# A nanobody against an Hpt domain from Desulfobacca acetoxidans

The target is an Hpt domain-containing protein from Desulfobacca acetoxidans, and the sequence may represent just one domain of it. The site lies where a helix ends in a short turn, beside a loop from later in the chain, and it mixes charged side chains with hydrophobic ones. All structures and binding effects described here were computed, and none was measured.

Target sequence: MDIEAMARELGLERDEFLEILALFLEAGWQDLTALETEFRRGAFEAAAAAAHSLKGAALNLGLQDIASQARQLEQAAKNASLEGVAGRLTSLGEQLRHLGRLAEIQQST

Starting nanobody: QVQLQESGGGLVQAGGSLRLSCAASGNILSDYLSGWYRQAPGKEREFVAAINVDDNTYYADSVKGRFTISRDNAKNTVYLQMNSLKPEDTAVYYCASDLGAYWGQGTQVTVSS

This is the structural model for those sequences.
């Protein structure tokens, strides 16, 4: 994952992209927290809404792997299915943490 | 310690009925999506029925109209009423909650023809 390449694909300067990425990470953690809470409760409409929001935000930044995981969670919620849900939630958390570390390193240089 | 414990399994003739119970310690069944899964020999475990915190219920297509899930929060217990049983329903039935954080040890249901 290369911050400069991602910024170029969006037509942004590196610092502009990092600012948008920081906003994405803040909202993305809120969506992930909602996903975890609402799936644990079986509140599938709310879970689907949070997944949809995360998917859309990830697609806008070209974060295809995160968008794919969010899409699968949205579909699981619409089908009232828990298959693979816990593993995908864990994977999304790891991906958001990884992006957060990349953003911090780039700002320090 | 056992967090979820199933009971009520057994041998029944096709067309018969059984009622499974899942007793929990604490508020596990009232705080989380809870339900039943089953596993026949040599097959993967499959979803049967679930009840969420708002008492909305969900069923696999293979059991709709025959099985009913319910919950008694005062007794910390979830039930599965199984009617019109078929030999295909033969399996070990498991109670589960909280995205699979809690599982019972299972109860055998055998439906003879």
């Amino acid at each position: 994952m290369d911050i400069e390449a991602m910024a170029r694909e969006l037509g942004l300067e590196r610092d502009e992209f990092l600012e948008i990425l920081a906003l994405f990470l803040e909202a993305g953690w809120q969506d992930l927290t909602a996903l975890e809470t609402e799936f644990r409760r079986g509140a599938f409409e709310a879970a689907a809404a949070a997944a949809h929001s995360l998917k859309g935000a990830a697609l806008n930044l070209g974060l295809q792997d995160i968008a794919s995981q969010a899409r699968q969670l949205e579909q699981a919620a619409k089908n009232a299915s828990l298959e693979g849900v816990a593993g995908r939630l864990t994977s999304l958390g790891e991906q958001l943490r990884h992006l957060g570390r990349l953003a911090e390193i780039q700002q320090s240089t | 310690q056992v967090q979820l414990q199933e009971s009520g399994g057994g041998l029944v003739q096709a067309g018969g009925s059984l009622r499974l119970s899942c007793a929990a310690s604490g508020n596990i069944l009232s705080d989380y999506l809870s339900g039943w899964y089953r596993q026949a020999p040599g097959k993967e475990r499959e979803f049967v029925a679930a009840i969420n915190v708002d008492d909305n219920t969900y069923y696999a297509d293979s059991v709709k109209g025959r099985f009913t899930i319910s919950r008694d929060n005062a007794k910390n217990t979830v039930y599965l009423q199984m009617n019109s049983l078929k030999p295909e329903d033969t399996a070990v039935y498991y109670c589960a909650s909280d995205l699979g954080a809690y599982w019972g040890q299972g109860t055998q249901v055998t439906v003879s023809s």

Residues are numbered sequentially along each chain, without an antibody numbering scheme. In the starting model, the nanobody's three binding loops, CDR1, CDR2 and CDR3, gathered around target residues F39 to F44 and reached across to A80 and L82. Every mutation was made in the nanobody, and each mutant was compared with the current lead, initially this starting design.

## 1. L99→A

The CDR3 mutation L99→A ranked far worse. Leucine had rested against target F39, R40 and L82, whereas the alanine mutant could not be placed reliably on the target. A lone methyl group was probably too small to cover this largely hydrophobic patch.

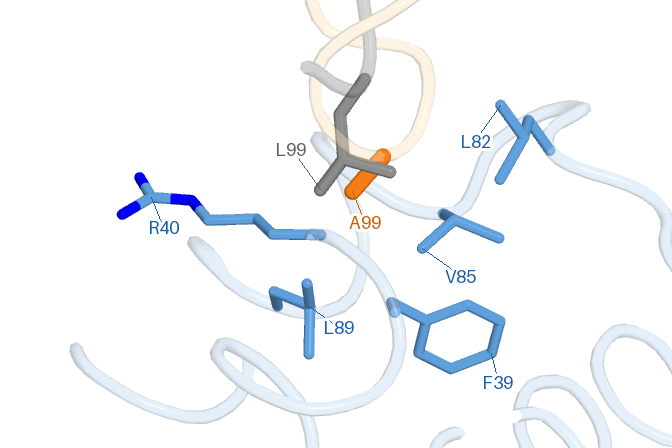
L99→A is shown with target F39, R40, L82, V85 and L89, with the old side chain gray, the new one orange and target residues blue. In every panel, a dashed line is a polar contact in that particular model; the text follows the consensus of the predictions, so the two can differ.

## 2. L33→Y and D98→Q

With L33→Y in CDR1 and D98→Q in CDR3, the mutant was much less likely to bind, by the model. L33 had made a backbone hydrogen bond with target R40 and packed against G42, F44 and L82, while D98 had formed a salt bridge with R40. No dependable pose emerged. Tyrosine may have crowded the site, and neutral glutamine cannot make a salt bridge, but the two effects could not be separated.

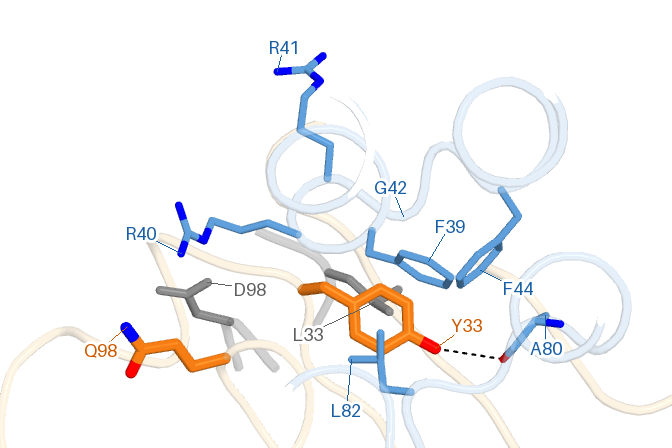
L33→Y and D98→Q appear with target F39, R40, R41, G42, F44, A80 and L82.

## 3. V53→Y and G100→D

Pairing V53→Y in CDR2 with G100→D in CDR3 improved the modelled interface. Y53 kept valine's backbone hydrogen bond and packing with target R41 and also reached A43. D100 grazed target L82, where glycine had made no lasting contact. Either addition could have helped, and both were carried forward in the current lead.

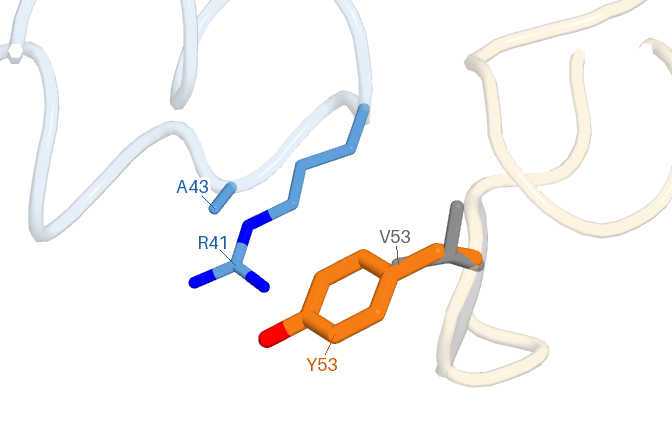
V53→Y is drawn beside target R41 and A43.

## 4. Y32→V

Y32→V, in CDR1, underperformed badly in silico. Tyrosine had both packed against target R40 and hydrogen-bonded to it, and valine retained only the packing. New contacts from nanobody D98 to target R40 and from nanobody L99 to target V85 did not compensate. The missing bond may have mattered in this setting, though it need not explain so large a drop.

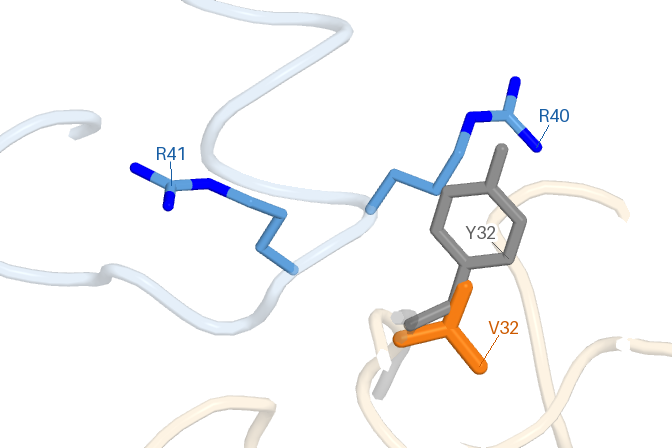
Target R40 and R41 are shown around Y32→V.

## 5. Y32→V and L33→V

Combining Y32→V with the adjacent L33→V left the ranking about level with the current lead, which was retained. V32 only brushed target R40 and R41, while V33 preserved leucine's backbone bond and packing and added R41. The nanobody framework also joined in: Y37 hydrogen-bonded to the backbone of target L82, R45 formed a salt bridge with target E83, and F47 lay against target A80.

Since this mutant differed from the previous one only at position 33, L33→V had offset the cost of Y32→V. The shorter side chain plausibly let the framework settle nearer the target loop.

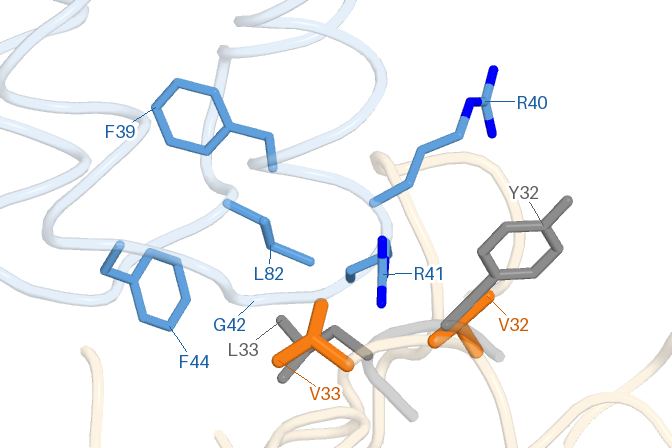
L33→V and Y32→V are seen with target F39, R40, R41, G42, F44 and L82.

## 6. Y58→N and L99→P

The modelled interface deteriorated sharply with Y58→N in CDR2 and L99→P in CDR3. Y58 had covered target F44 and A80, and L99 had met F39, R40 and L82, but the mutant had no trustworthy placement. Asparagine offers little hydrophobic surface and proline constrains the backbone, so either could have been responsible.

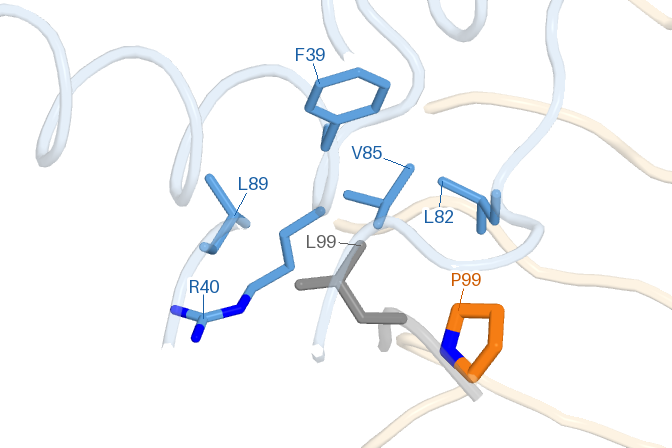
L99→P is shown among target F39, R40, L82, V85 and L89.

## 7. L99→V

On its own, L99→V ranked worse. Valine still packed against target R40 and L82 but lost leucine's contact with F39. With the nanobody seated as it was, a side chain one carbon shorter apparently could not span the whole patch.

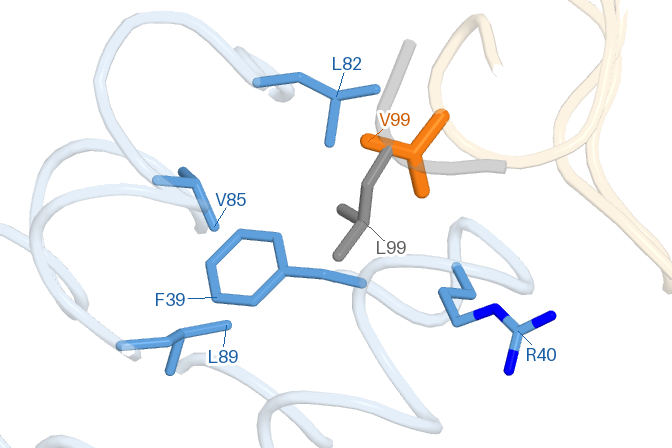
L99→V appears with target F39, R40, L82, V85 and L89.

## 8. A101→R

The CDR3 mutation A101→R made binding less likely, by the model. Alanine had no persistent contact with the target, whereas arginine brought a positive charge near target R40 without finding an acidic partner. Uncompensated repulsion was the likely cost.

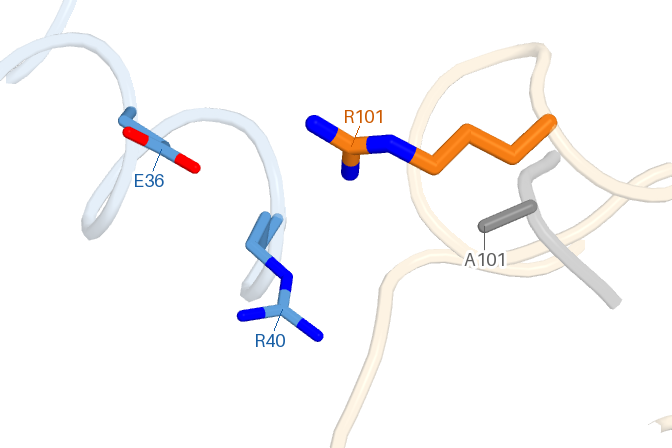
A101→R is drawn with target E36 and R40.

## 9. Y53→P and D98→N

A mutant bearing Y53→P and D98→N ranked far below the current lead. Its position on the target was uncertain. Y53 had shared a backbone hydrogen bond with target R41 and packed on R41 and A43, and D98 had paired with target R40. Proline lacks the backbone NH that can donate such a bond, and asparagine has aspartate's shape without its charge. Either change, or both, could account for the result.

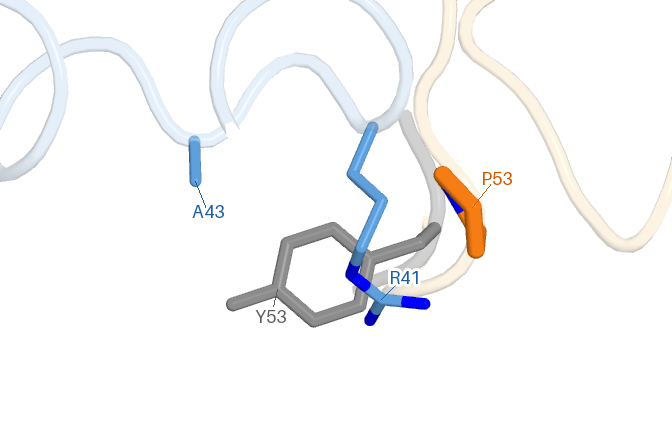
Y53→P is shown next to target R41 and A43.

## 10. L33→V, L99→V and A101→R

Together, L33→V, L99→V and A101→R outperformed the current lead in silico and were all carried forward. V33 kept the backbone bond with target R40 and the packing on G42 and L82, though it lost F44. V99 reached target F39, R40 and L82, as leucine had, and V85 as well. R101, where alanine had been out of steady contact, remained near target R40 but now formed a salt bridge with E36 and lay against A86.

The framework contacts of mutant 5 returned, joining nanobody Y37, R45 and F47 to target L82, E83 and A80, respectively. Meanwhile, nanobody Y32 lost its hydrogen bond to target R40, and Y53 lost contact with target A43.

Two mutations that had been unfavorable alone thus belonged to a favorable combination. V33, shared with mutant 5, may have reseated the nanobody so that valine could fill the patch and arginine could find a counter-charge, although the individual contributions were not isolated.

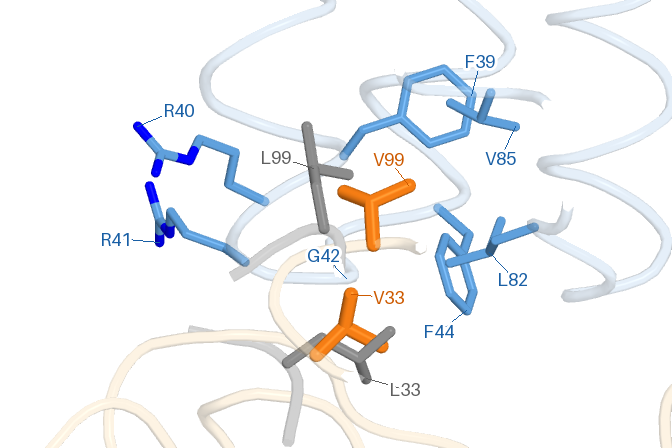
L33→V and L99→V are pictured with target F39, R40, R41, G42, F44, L82 and V85.

## 11. Y58→L, D98→G and V99→T

With Y58→L, D98→G and V99→T, predicted binding became much less likely. The model yielded no convincing pose. The mutations removed the aromatic ring that had lain on target F44 and A80, eliminated the salt bridge to R40, and introduced a hydroxyl where valine had met F39, R40, L82 and V85. Each was a plausible liability, but none could be singled out.

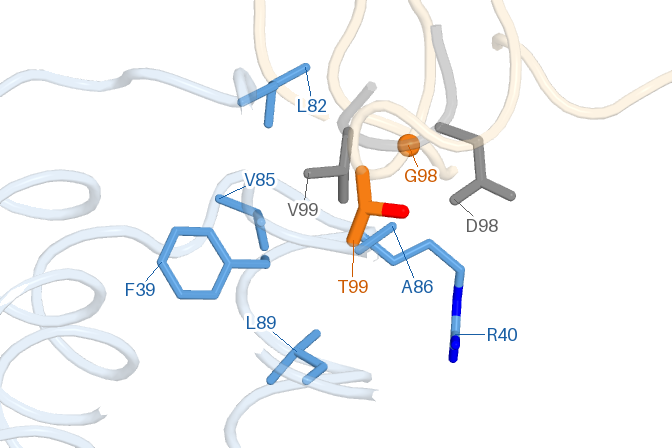
V99→T and D98→G are shown with target F39, R40, L82, V85, A86 and L89.

## 12. D31→S, Y32→I and V99→L

The CDR1 mutations D31→S and Y32→I, combined with V99→L, ranked much worse. D31 had lightly touched target R40 and R41, and serine touched only R41. I32 packed on R40, as tyrosine had. L99 exchanged target L82 for A86, and nanobody V33 gained target R41. These modest shifts did not readily explain the large decline, though losing an acid and an aromatic ring beside two arginines may have contributed.

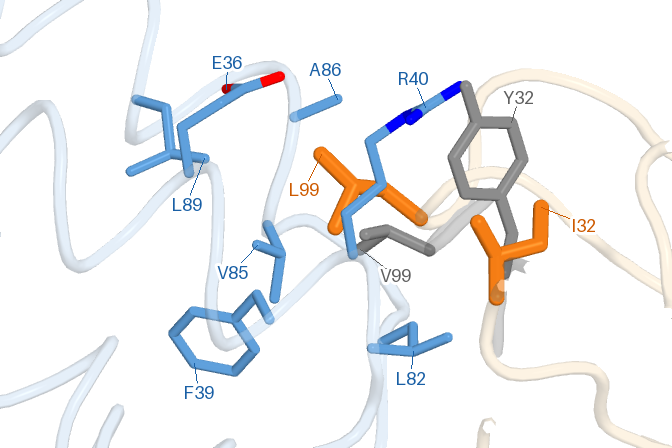
V99→L and Y32→I appear with target E36, F39, R40, L82, V85, A86 and L89.

## 13. D31→Q and N52→H

D31→Q, together with N52→H in CDR2, greatly underperformed in silico. D31 had been peripheral, whereas N52 had packed against target G42 and hydrogen-bonded to its backbone. The mutant found no reliable pose. Histidine may have fitted poorly against the turn, although an effect of D31→Q could not be excluded.

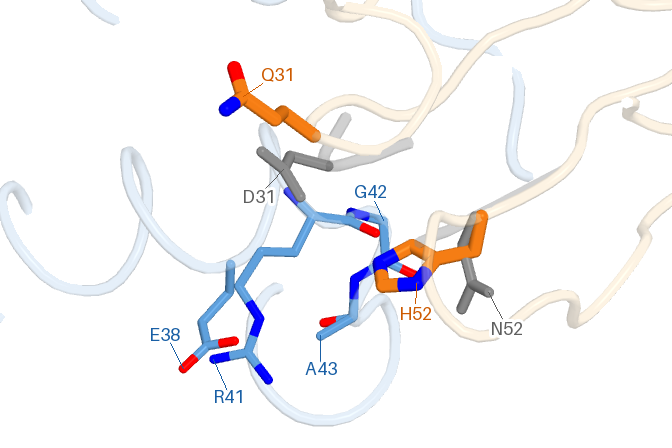
N52→H and D31→Q are laid onto the earlier design's pose, with target E38, R41, G42 and A43.

## 14. N52→Y

N52→Y alone caused a severe deterioration of the modelled interface. Where asparagine had bonded to target G42, tyrosine left the complex without a well-defined arrangement. Glycine has no side chain, so its backbone can be approached closely by a small amide. The results with tyrosine and histidine both suggested that a ring was too bulky for this role.

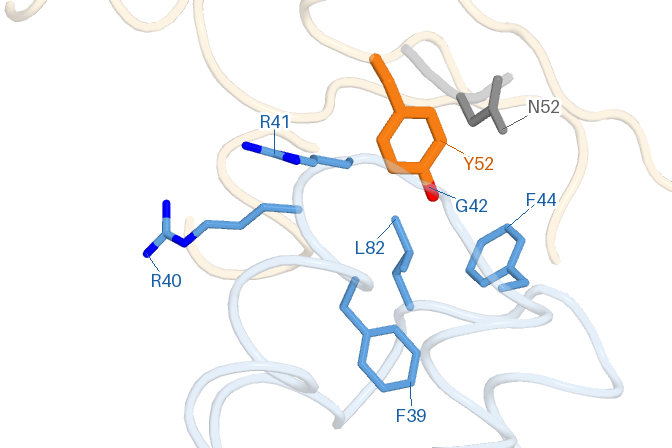
N52→Y is drawn with target F39, R40, R41, G42, F44 and L82.

## 15. Y53→V

Y53→V, which restored the starting residue, ranked better and became the current lead. Valine kept the backbone hydrogen bond and packing with target R41, giving up an additional hydrogen bond that tyrosine had by then made to it. That local change did not explain the gain, although the new model also restored the hydrogen bond from nanobody Y32 to target R40. The result hinted that G100→D had been the useful part of mutant 3, but the surrounding sequence had since changed.

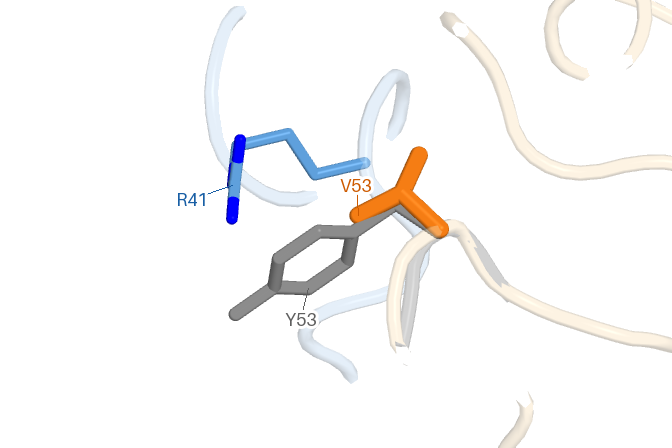
Y53→V is shown beside target R41.

## 16. L29→F, V99→L and D100→L

L29→F in CDR1, with V99→L and D100→L, underperformed the current lead in silico. Neither residue at position 29 made sustained contact, and L99 again traded target L82 for A86. D100 had packed against target L82, E83 and G84 and hydrogen-bonded to the backbone of G84 and A86. Leucine retained only the packing on L82 and E83.

Nanobody V33 gained target R41, but Y37 lost its bond to target L82 and F47 left target A80 and S81. The two CDR3 mutations may have loosened the hold on this loop, though their shares were unresolved.

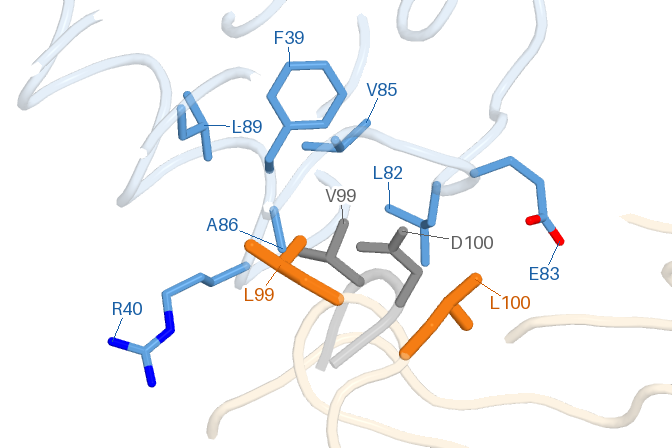
V99→L and D100→L appear with target F39, R40, L82, E83, V85, A86 and L89.

## The final design

Mutant 15 was the best overall. It ranked far better than the start, with a confidently predicted interface, and carried L33→V, L99→V, G100→D and A101→R.

Final nanobody: QVQLQESGGGLVQAGGSLRLSCAASGNILSDYVSGWYRQAPGKEREFVAAINVDDNTYYADSVKGRFTISRDNAKNTVYLQMNSLKPEDTAVYYCASDVDRYWGQGTQVTVSS

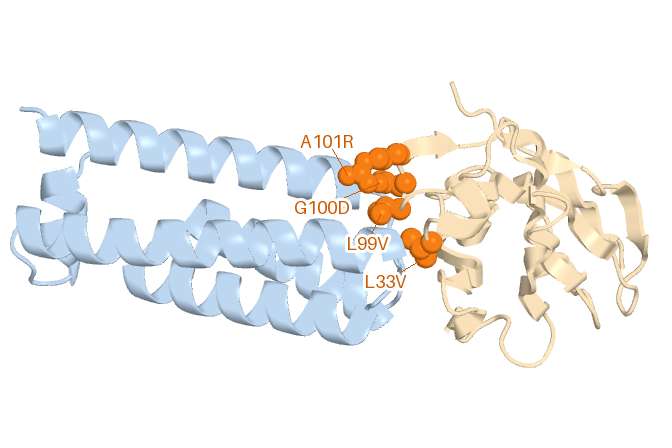
The whole final complex shows the target in pale blue and the nanobody in pale orange, with side chains that differ from the start as orange spheres.

## What the target wants from a binder

The predictions favored surrounding target R40 with an acid at nanobody position 98, a tyrosine at 32 and a backbone hydrogen bond from 33. Along the adjoining turn, they favored a compact asparagine at 52 against target G42, valine at 53 with its backbone bonded to R41, and tyrosine at 58 over F44 and A80. The evidence for D98 and Y58 was less direct, since neither was changed alone.

The target patch formed by F39, L82 and V85 called for a branched hydrophobic residue at 99. Leucine was preferred while position 33 was leucine, and valine served in the best combination, alongside V33 and R101. In that arrangement, nanobody Y37, R45, F47 and W103 engaged the target loop from A80 to E83, and D100 accepted backbone hydrogen bonds just beyond it.

The models argued against rings at 52, alanine at 99, and a positive charge near target R40 without a partner such as E36. Prolines at 53 or 99 and loss of the acid at 98 occurred only in poorly ranked combinations and warrant caution. Positions 33, 99 and 101 appeared best chosen together.